# Antibody mutations at the helical surface of an FMN reductase-like domain

The antibody Fv in this study covered a largely helical surface of an NADPH-dependent FMN reductase-like domain-containing protein, extending from the N-terminal segment across a neighboring helix to a loop and helix near the C-terminus. Nothing was measured in the laboratory: the structures were predicted, and each mutation was judged by computation on the modelled interface.

Target sequence: MVSKNQWIQLMHLRRYVMAETPLKVMGLSGSIGRASKNGMLVDLALSKAESKGADVIFWDLQEKPLPLVGEEGCWSNPIVKEFQELAASCDAFLVSSPEYHGTMSGVMKNTFDWVYENHVGGKVFGLMSTLGGMSNSNTLNHMRIMLRWLHANPVSQQLALGHVKEAFAEDGSLVDETMDQRLENLVDSVLKTAEMYRSS

Starting Fv: VH: EVKLVESGGGLGQPGGSLRLSCATSGFPFLNFIMNWARQPPGKALEWLGFILNKQNGETTEYSASVKGRFTISRDNSQGILYLQMNTLRAEDSATYYCARNIGFLMAYWGQGTSVTVSS VL: DVLMTQTPLSLPVSLGDQASISCRFSQSIEDDDGNNYVEWYLQKSGQSPKLLIYKASNRYSGVPDRFSGSGSGTDFTLKISRVEAEDLGVYYCFQAFDPVHTFGGGTKLEIK

In silico complex, binder last:
Amino acid sequence: MVSKNQWIQLMHLRRYVMAETPLKVMGLSGSIGRASKNGMLVDLALSKAESKGADVIFWDLQEKPLPLVGEEGCWSNPIVKEFQELAASCDAFLVSSPEYHGTMSGVMKNTFDWVYENHVGGKVFGLMSTLGGMSNSNTLNHMRIMLRWLHANPVSQQLALGHVKEAFAEDGSLVDETMDQRLENLVDSVLKTAEMYRSS
Amino acid sequence: EVKLVESGGGLGQPGGSLRLSCATSGFPFLNFIMNWARQPPGKALEWLGFILNKQNGETTEYSASVKGRFTISRDNSQGILYLQMNTLRAEDSATYYCARNIGFLMAYWGQGTSVTVSS
Amino acid sequence: DVLMTQTPLSLPVSLGDQASISCRFSQSIEDDDGNNYVEWYLQKSGQSPKLLIYKASNRYSGVPDRFSGSGSGTDFTLKISRVEAEDLGVYYCFQAFDPVHTFGGGTKLEIK
């Protein structure tokens, strides 16, 4: 049984996210495979945002690959232009990179090589990382350096998901309920901050 | 590619039971509020109830017309929504739909499954 | 429970006409911030319902701008500025303000 008060609490954040237009949130994974553990984390974060009323987009690198900067024809690639325009249309981003050699993946760095301040500047980010071993903040710190250069606004909440091979339950949630609550809090902070920026 | 597919409809007896399923794919099912609605032939849509997402305790709410007779449940690992219909009545004859929320909006609907309760 | 009256029950039109559908609630569905939790759905023959309007006046993604919603408090209206053949079907108002949700009785938009 759902009380009126419980319903009001559930509606509170959803009311703002779906104000005049839904907040648009892009998910970016530092792995090519959407079904990778890192891609699953981005999908889980996006589903939490969507369940709260956000209009969500996952940029799927298998369907719409981005070239390396410097490849033949890269500056005229229509997929790059589509990516830039889509990113410019979004209010917020949920981003995860696997940690490779103490920092973000080459896939993550190449993805951000294609966007500029006029696409992502002033916009809100939620940062995540995935690790095979114990979690740490290295990849997150490096992503914050990159985003500062882009004039982006990552929220203070973040998630470093260690032991990633065992991190997901059968239902798609995180096995560790504390980490799942941290993910929920990260998404909530991103949506709340993006709405505050949009409304100010 | 959000997909919702209802099944389990068919012929029921007054006073009997049926269990409907809504198989979902293309999204992390556990995070979404899910609804059941129905439409008797030639009549208006009727909302039947919802079940909250996992984080909010999977708590249910029902319309007065089915409260106490119908039970909504979910299997988050399989991504399946259920409607257990007990104490069937002739007026329960309808097409039954499942729907997934975006925020508070029923934005995605299945194609429906037909239930006929013969007298 | 929030009761509602949707009128008319049947609305015969010619293509190109303007159409107007009304929904009146037994109590205000306006919150303290001025939000009105009325939705409008279209169900075409043989199809499942499709969301058109939320929060009384906001068009859902992909809904043509010939659809507009208005009203506040207890009285709400859906307008179609120029009816096309694809607009035919049954329109429902809906409230999710209360945890127990309700649909209106429906309005059949049909060719004269």

Numbering is sequential along each chain and follows no standard antibody scheme. Antibody residues are marked heavy or light, and all others belong to the target. Each candidate was built from, and compared with, the best design so far, called the template.

## 1. Heavy N31D

With heavy N31D, in CDR-H1, predicted binding was weaker. Heavy Asn31 had hydrogen-bonded to Ser47 and, through a backbone contact, to Ser51. Aspartate kept these bonds and added a salt bridge with Lys48, while heavy Phe32 lost its packing on Ser47. The contacts did not readily explain the decline, and the starting design remained the template.

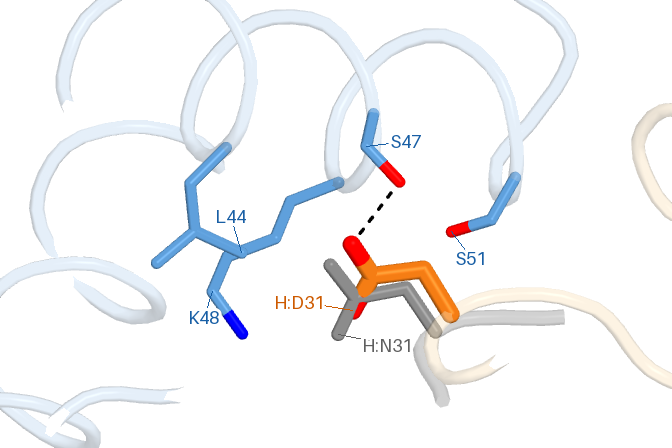
Heavy N31D is shown with the old side chain in gray, the new one in orange, and target Leu44, Ser47, Lys48 and Ser51 in blue. Throughout, dashed lines are the polar contacts of just the one model drawn; the text goes by what most predictions agree on, which may be fewer bonds.

## 2. Heavy L30F + light A96T

The pair heavy L30F + light A96T ranked better. In CDR-H1, heavy Leu30 had packed only against Ser173, whereas phenylalanine also reached Leu44, Asp171 and Gly172. The broad ring plausibly filled the space between helix and loop more completely. In CDR-L3, light Thr96 retained the backbone hydrogen bond to Trp7, and elsewhere light Lys55 gained a bond to the Arg15 backbone. Neither mutation could be credited separately, and both entered the template.

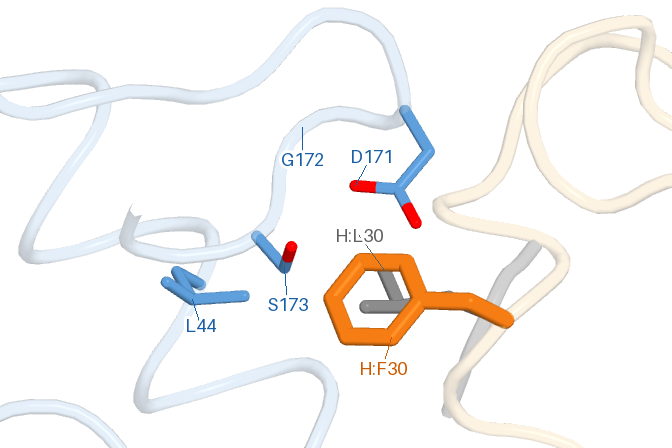
Heavy L30F is shown beside target Leu44, Asp171, Gly172 and Ser173.

## 3. Heavy N31K

Heavy N31K had a strongly negative predicted effect. The asparagine had hydrogen-bonded to Ser47, but with lysine the complex could not be modelled reliably enough to assign new contacts. Repulsion from nearby Lys48 was a possible cause. The mutation was discarded.

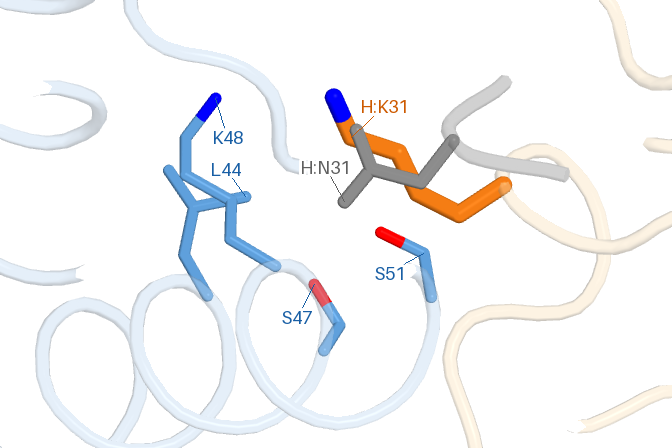
Heavy N31K is shown with target Leu44, Ser47, Lys48 and Ser51.

## 4. Heavy N31D + light D33E

Combining heavy N31D + light D33E made predicted binding much weaker. Heavy Asp31 kept the Ser47 bond and again paired with Lys48, but it also lay near the like charge of Glu184. In CDR-L1, light Asp33 had formed a salt bridge with Arg15 and a hydrogen bond to Tyr16, whereas the longer glutamate merely packed against Arg15. Heavy Gln55 also lost its bond to Gln181. Poorer polar pairing on both chains may have contributed, and the template was unchanged.

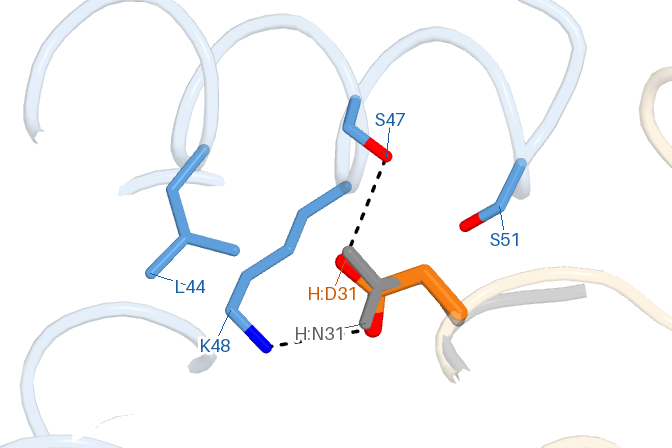
Heavy N31D is shown among target Leu44, Ser47, Lys48 and Ser51.

## 5. Heavy P28H

Heavy P28H was computed to be favorable. This CDR-H1 proline had rested against Ser47 alone. Histidine packed against Asp43, Leu44 and Ser47 and hydrogen-bonded to Asp43, which proline cannot do with its side chain. A polar ring thus appeared to suit this partly acidic, partly hydrophobic stretch of helix, even though heavy Phe32 lost contact with Ser47. The mutation was carried forward.

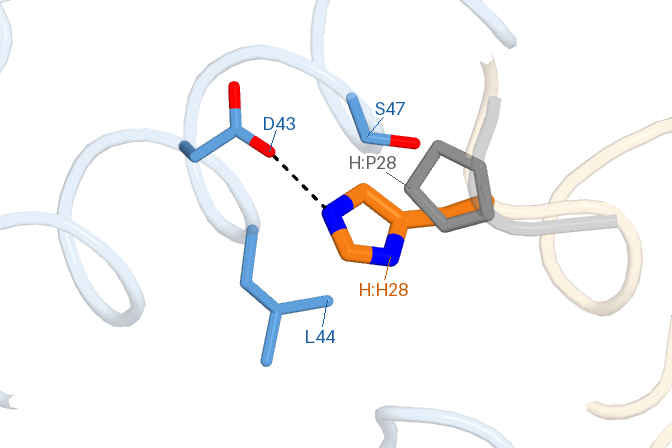
Heavy P28H is shown against target Asp43, Leu44 and Ser47.

## 6. Light F97L + light H101Q

The CDR-L3 mutations light F97L + light H101Q left the ranking essentially unchanged. Light Phe97 had only grazed Lys4 and Trp7, and its replacement made a backbone hydrogen bond to Trp7. Light His101 had packed on Trp7, which glutamine scarcely reached. Around Arg15, light Tyr37 and light Thr96 gained contacts while light Asp33 lost its salt bridge. Gains and losses may have offset one another, and neither mutation was kept.

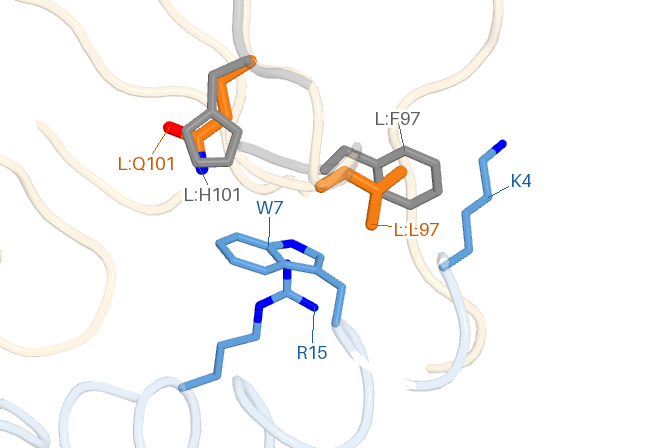
Light F97L + light H101Q are shown with target Lys4, Trp7 and Arg15.

## 7. Heavy N31D + heavy I102K

For heavy N31D + heavy I102K, predicted binding was stronger. In CDR-H3, heavy Ile102 had packed on Gly53. Lysine preserved that contact and extended to a salt bridge with Asp55, pairing with an acid that a hydrocarbon side chain could not complement. Heavy Asp31 retained the Ser47 bond and bridged to Lys48, still close to Glu184, while heavy Lys54 lost its interactions with Asp171 and Ser173.

The earlier results with aspartate made the lysine a tempting explanation, but it was never tested alone and the template had since changed. Both mutations were adopted.

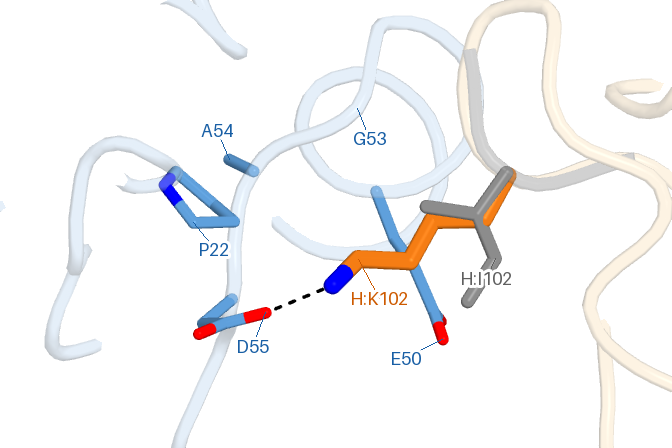
Heavy I102K is shown near target Glu50, Gly53, Ala54 and Asp55.

## 8. Heavy Q55Y + heavy G103E

Heavy Q55Y + heavy G103E ranked far worse. In CDR-H2, tyrosine kept the glutamine's packing on Glu184 and added a hydrogen bond and packing with Gln181. In CDR-H3, heavy Gly103 had bonded to Ser51 backbone to backbone. Glutamate preserved this bond and placed its side chain against Arg14, Met18 and Lys52, without forming a salt bridge.

Its neighbors shifted, with heavy Lys102 losing packing on Asp55 and heavy Phe104 leaving Arg15. Crowding an unpaired charge into the space beside a glycine may have been costly, although the tyrosine could also have been responsible. The pair was rejected.

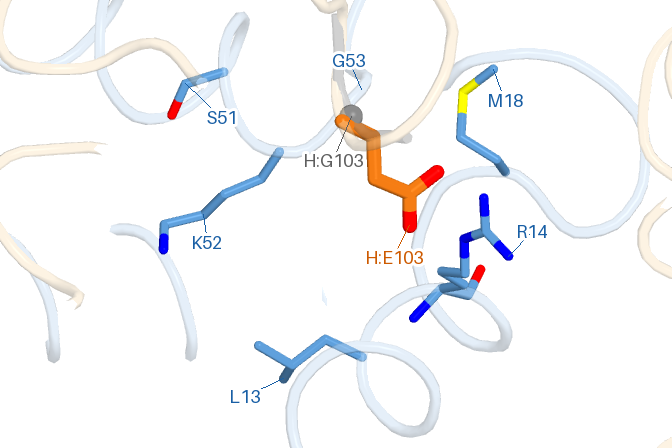
Heavy G103E is shown among target Arg14, Met18, Ser51 and Lys52.

## 9. Heavy F104L + light Y54P

The predicted effect of heavy F104L + light Y54P was negative. Heavy Phe104, in CDR-H3, had spanned Met11, Arg14, Arg15 and Met18. Leucine kept Met11 and Arg14 and touched Trp7, but lost Arg15 and Met18. The framework residue light Tyr54 had packed on Met18 and bonded to the backbone of Ala19 and Glu20, whereas proline made no lasting contact. Heavy Leu105 also left Met18, so uncovering this hydrophobic residue was a plausible shared cost. The template was retained.

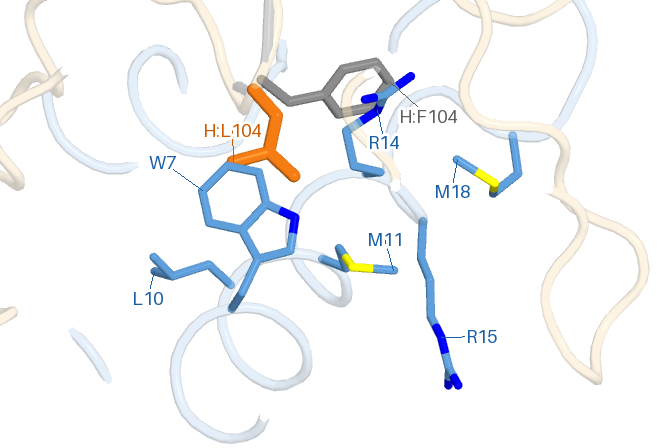
Heavy F104L is shown with target Trp7, Met11, Arg14, Arg15 and Met18.

## 10. Heavy R100N + light D98E

Heavy R100N + light D98E was computed to be highly unfavorable. Heavy Arg100, in CDR-H3, had formed a salt bridge with Glu50, but the shorter, neutral asparagine held no stable contact. Light Asp98, in CDR-L3, had paired with Lys4, yet glutamate only brushed Trp7 despite carrying the same charge. Losing these charge pairs probably mattered, though their shares could not be separated. Neither mutation was retained.

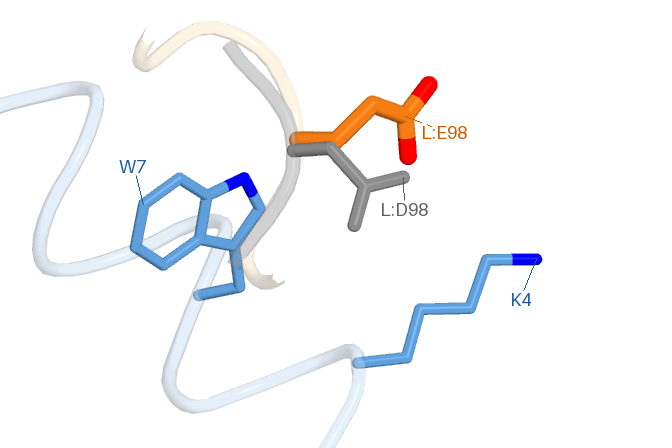
Light D98E is shown beside target Lys4 and Trp7.

## 11. Light D33E

On its own, light D33E had a roughly neutral predicted effect. Glutamate lost the aspartate's hydrogen bond to Tyr16 but this time maintained the salt bridge with Arg15, suggesting that either acid could serve here. Since this template already contained heavy Asp31, the combination that fared so poorly in candidate 4 evidently depended on its surroundings. Light Asp33 stayed in the template.

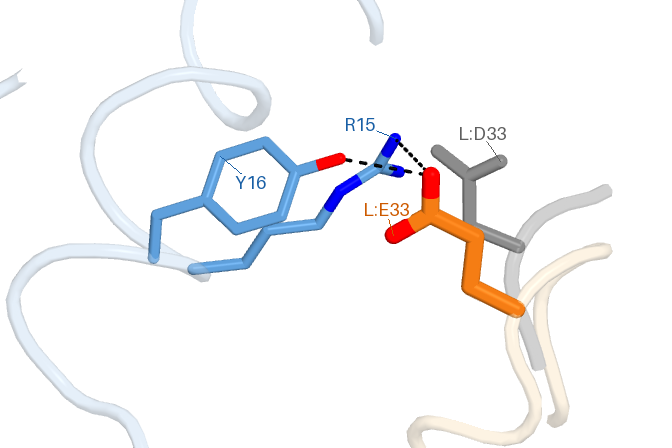
Light D33E is shown with target Arg15 and Tyr16.

## 12. Heavy Y108A + light Y54E

Predicted binding was weaker with heavy Y108A + light Y54E. Heavy Tyr108, at the end of CDR-H3, had made only marginal contact with Glu50, and alanine made none that persisted. Light Glu54 just reached Pro22, giving up the tyrosine's packing on Met18 and its bonds to Ala19 and Glu20. As in candidate 9, heavy Leu105 lost Met18 too. Both results suggested a role for the light-chain tyrosine, although neither isolated it. The pair was set aside.

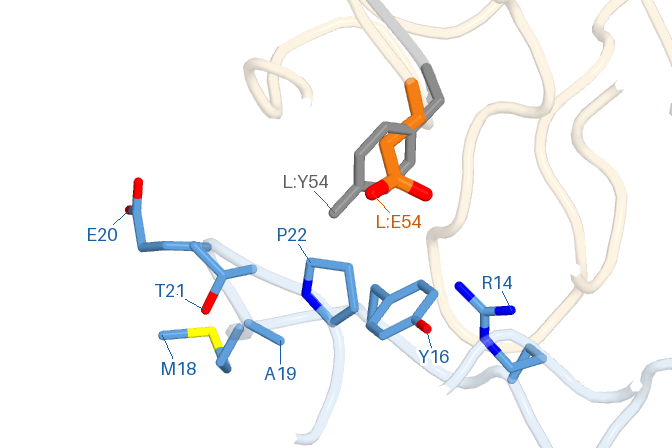
Light Y54E is shown near target Met18, Ala19, Glu20 and Pro22.

## 13. Heavy H28P

Heavy H28P, a return to the starting residue, ranked worse. Proline still packed on Leu44 and Ser47 but lacked the histidine's bond to Asp43, and heavy Asp31 lost its bond to Ser47. The result mirrored candidate 5, supporting histidine in a second background, and heavy His28 was kept.

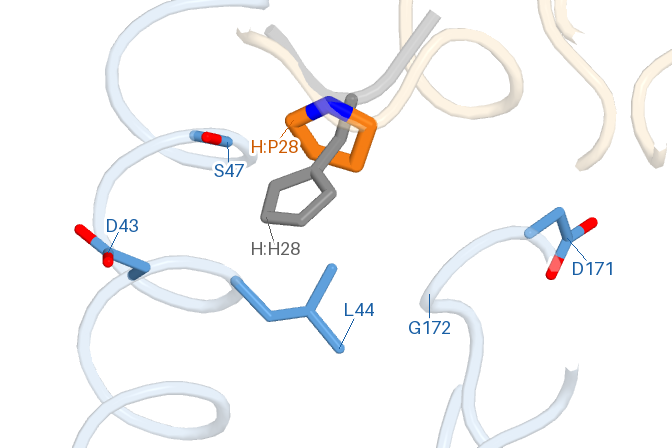
Heavy H28P is shown against target Asp43, Leu44 and Ser47.

## 14. Heavy D31Y

With heavy D31Y, predicted binding was about the same. Tyrosine gave up the Ser47 hydrogen bond and the Lys48 salt bridge, but removed the negative charge near Glu184. It packed on Leu44, Ser47, Lys48 and Asp180 and hydrogen-bonded to Asp180, while heavy His28 lost its bond to Asp43. Broader packing may have compensated for the polar losses. Tolerance of this large ring also suggested that bulk alone had not been lysine's problem. The template was left as it stood.

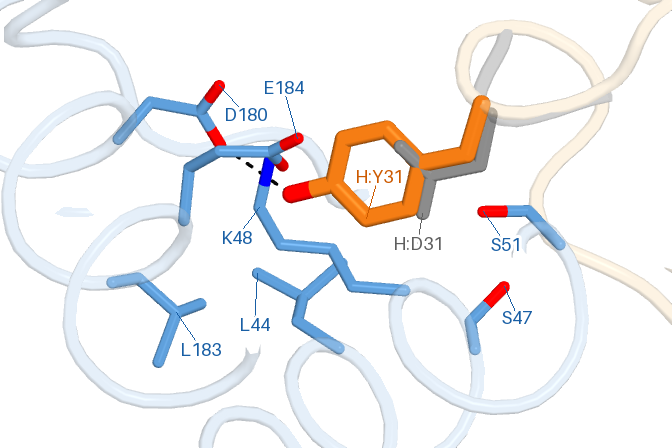
Heavy D31Y is shown with target Leu44, Ser47, Lys48, Asp180 and Glu184.

## The resulting design

Candidate 7 was the best design overall, carrying heavy P28H + heavy L30F + heavy N31D + heavy I102K + light A96T. It ranked far better than the starting Fv, and its interface was predicted with confidence.

Final Fv: VH: EVKLVESGGGLGQPGGSLRLSCATSGFHFFDFIMNWARQPPGKALEWLGFILNKQNGETTEYSASVKGRFTISRDNSQGILYLQMNTLRAEDSATYYCARNKGFLMAYWGQGTSVTVSS VL: DVLMTQTPLSLPVSLGDQASISCRFSQSIEDDDGNNYVEWYLQKSGQSPKLLIYKASNRYSGVPDRFSGSGSGTDFTLKISRVEAEDLGVYYCFQTFDPVHTFGGGTKLEIK

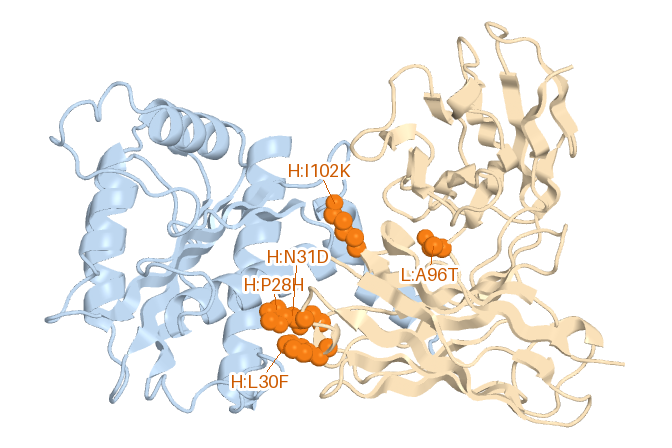
The final complex is shown with the target in pale blue, the binder in pale orange, and side chains that differ from the start as orange spheres.

## What the predictions favored for this target

The clearest preference was for histidine over proline at heavy 28, facing Asp43, Leu44 and Ser47. Phenylalanine at heavy 30, between Leu44 and the Asp171–Ser173 loop, and lysine at heavy 102, opposite Asp55, were each favored as part of a pair. Heavy 31 accepted aspartate or tyrosine in the final background, although aspartate's effect depended on context.

Paired mutations also supported keeping aromatic residues at heavy 104 and light 54 around Met18, glycine at heavy 103 against Ser51, arginine at heavy 100 for Glu50, and aspartate at light 98 for Lys4. Either acid at light 33 could pair with Arg15 in the final background. Heavy Phe50 and light Pro99 covered Val2 and Trp7 in both the starting and final models, but were never varied.

The predictions argued against lysine at heavy 31 and, less certainly, against uncovering Met18, crowding the CDR-H3 backbone, or breaking the charge pairs with Glu50 and Lys4. An added salt bridge or extra packing did not by itself ensure stronger predicted binding.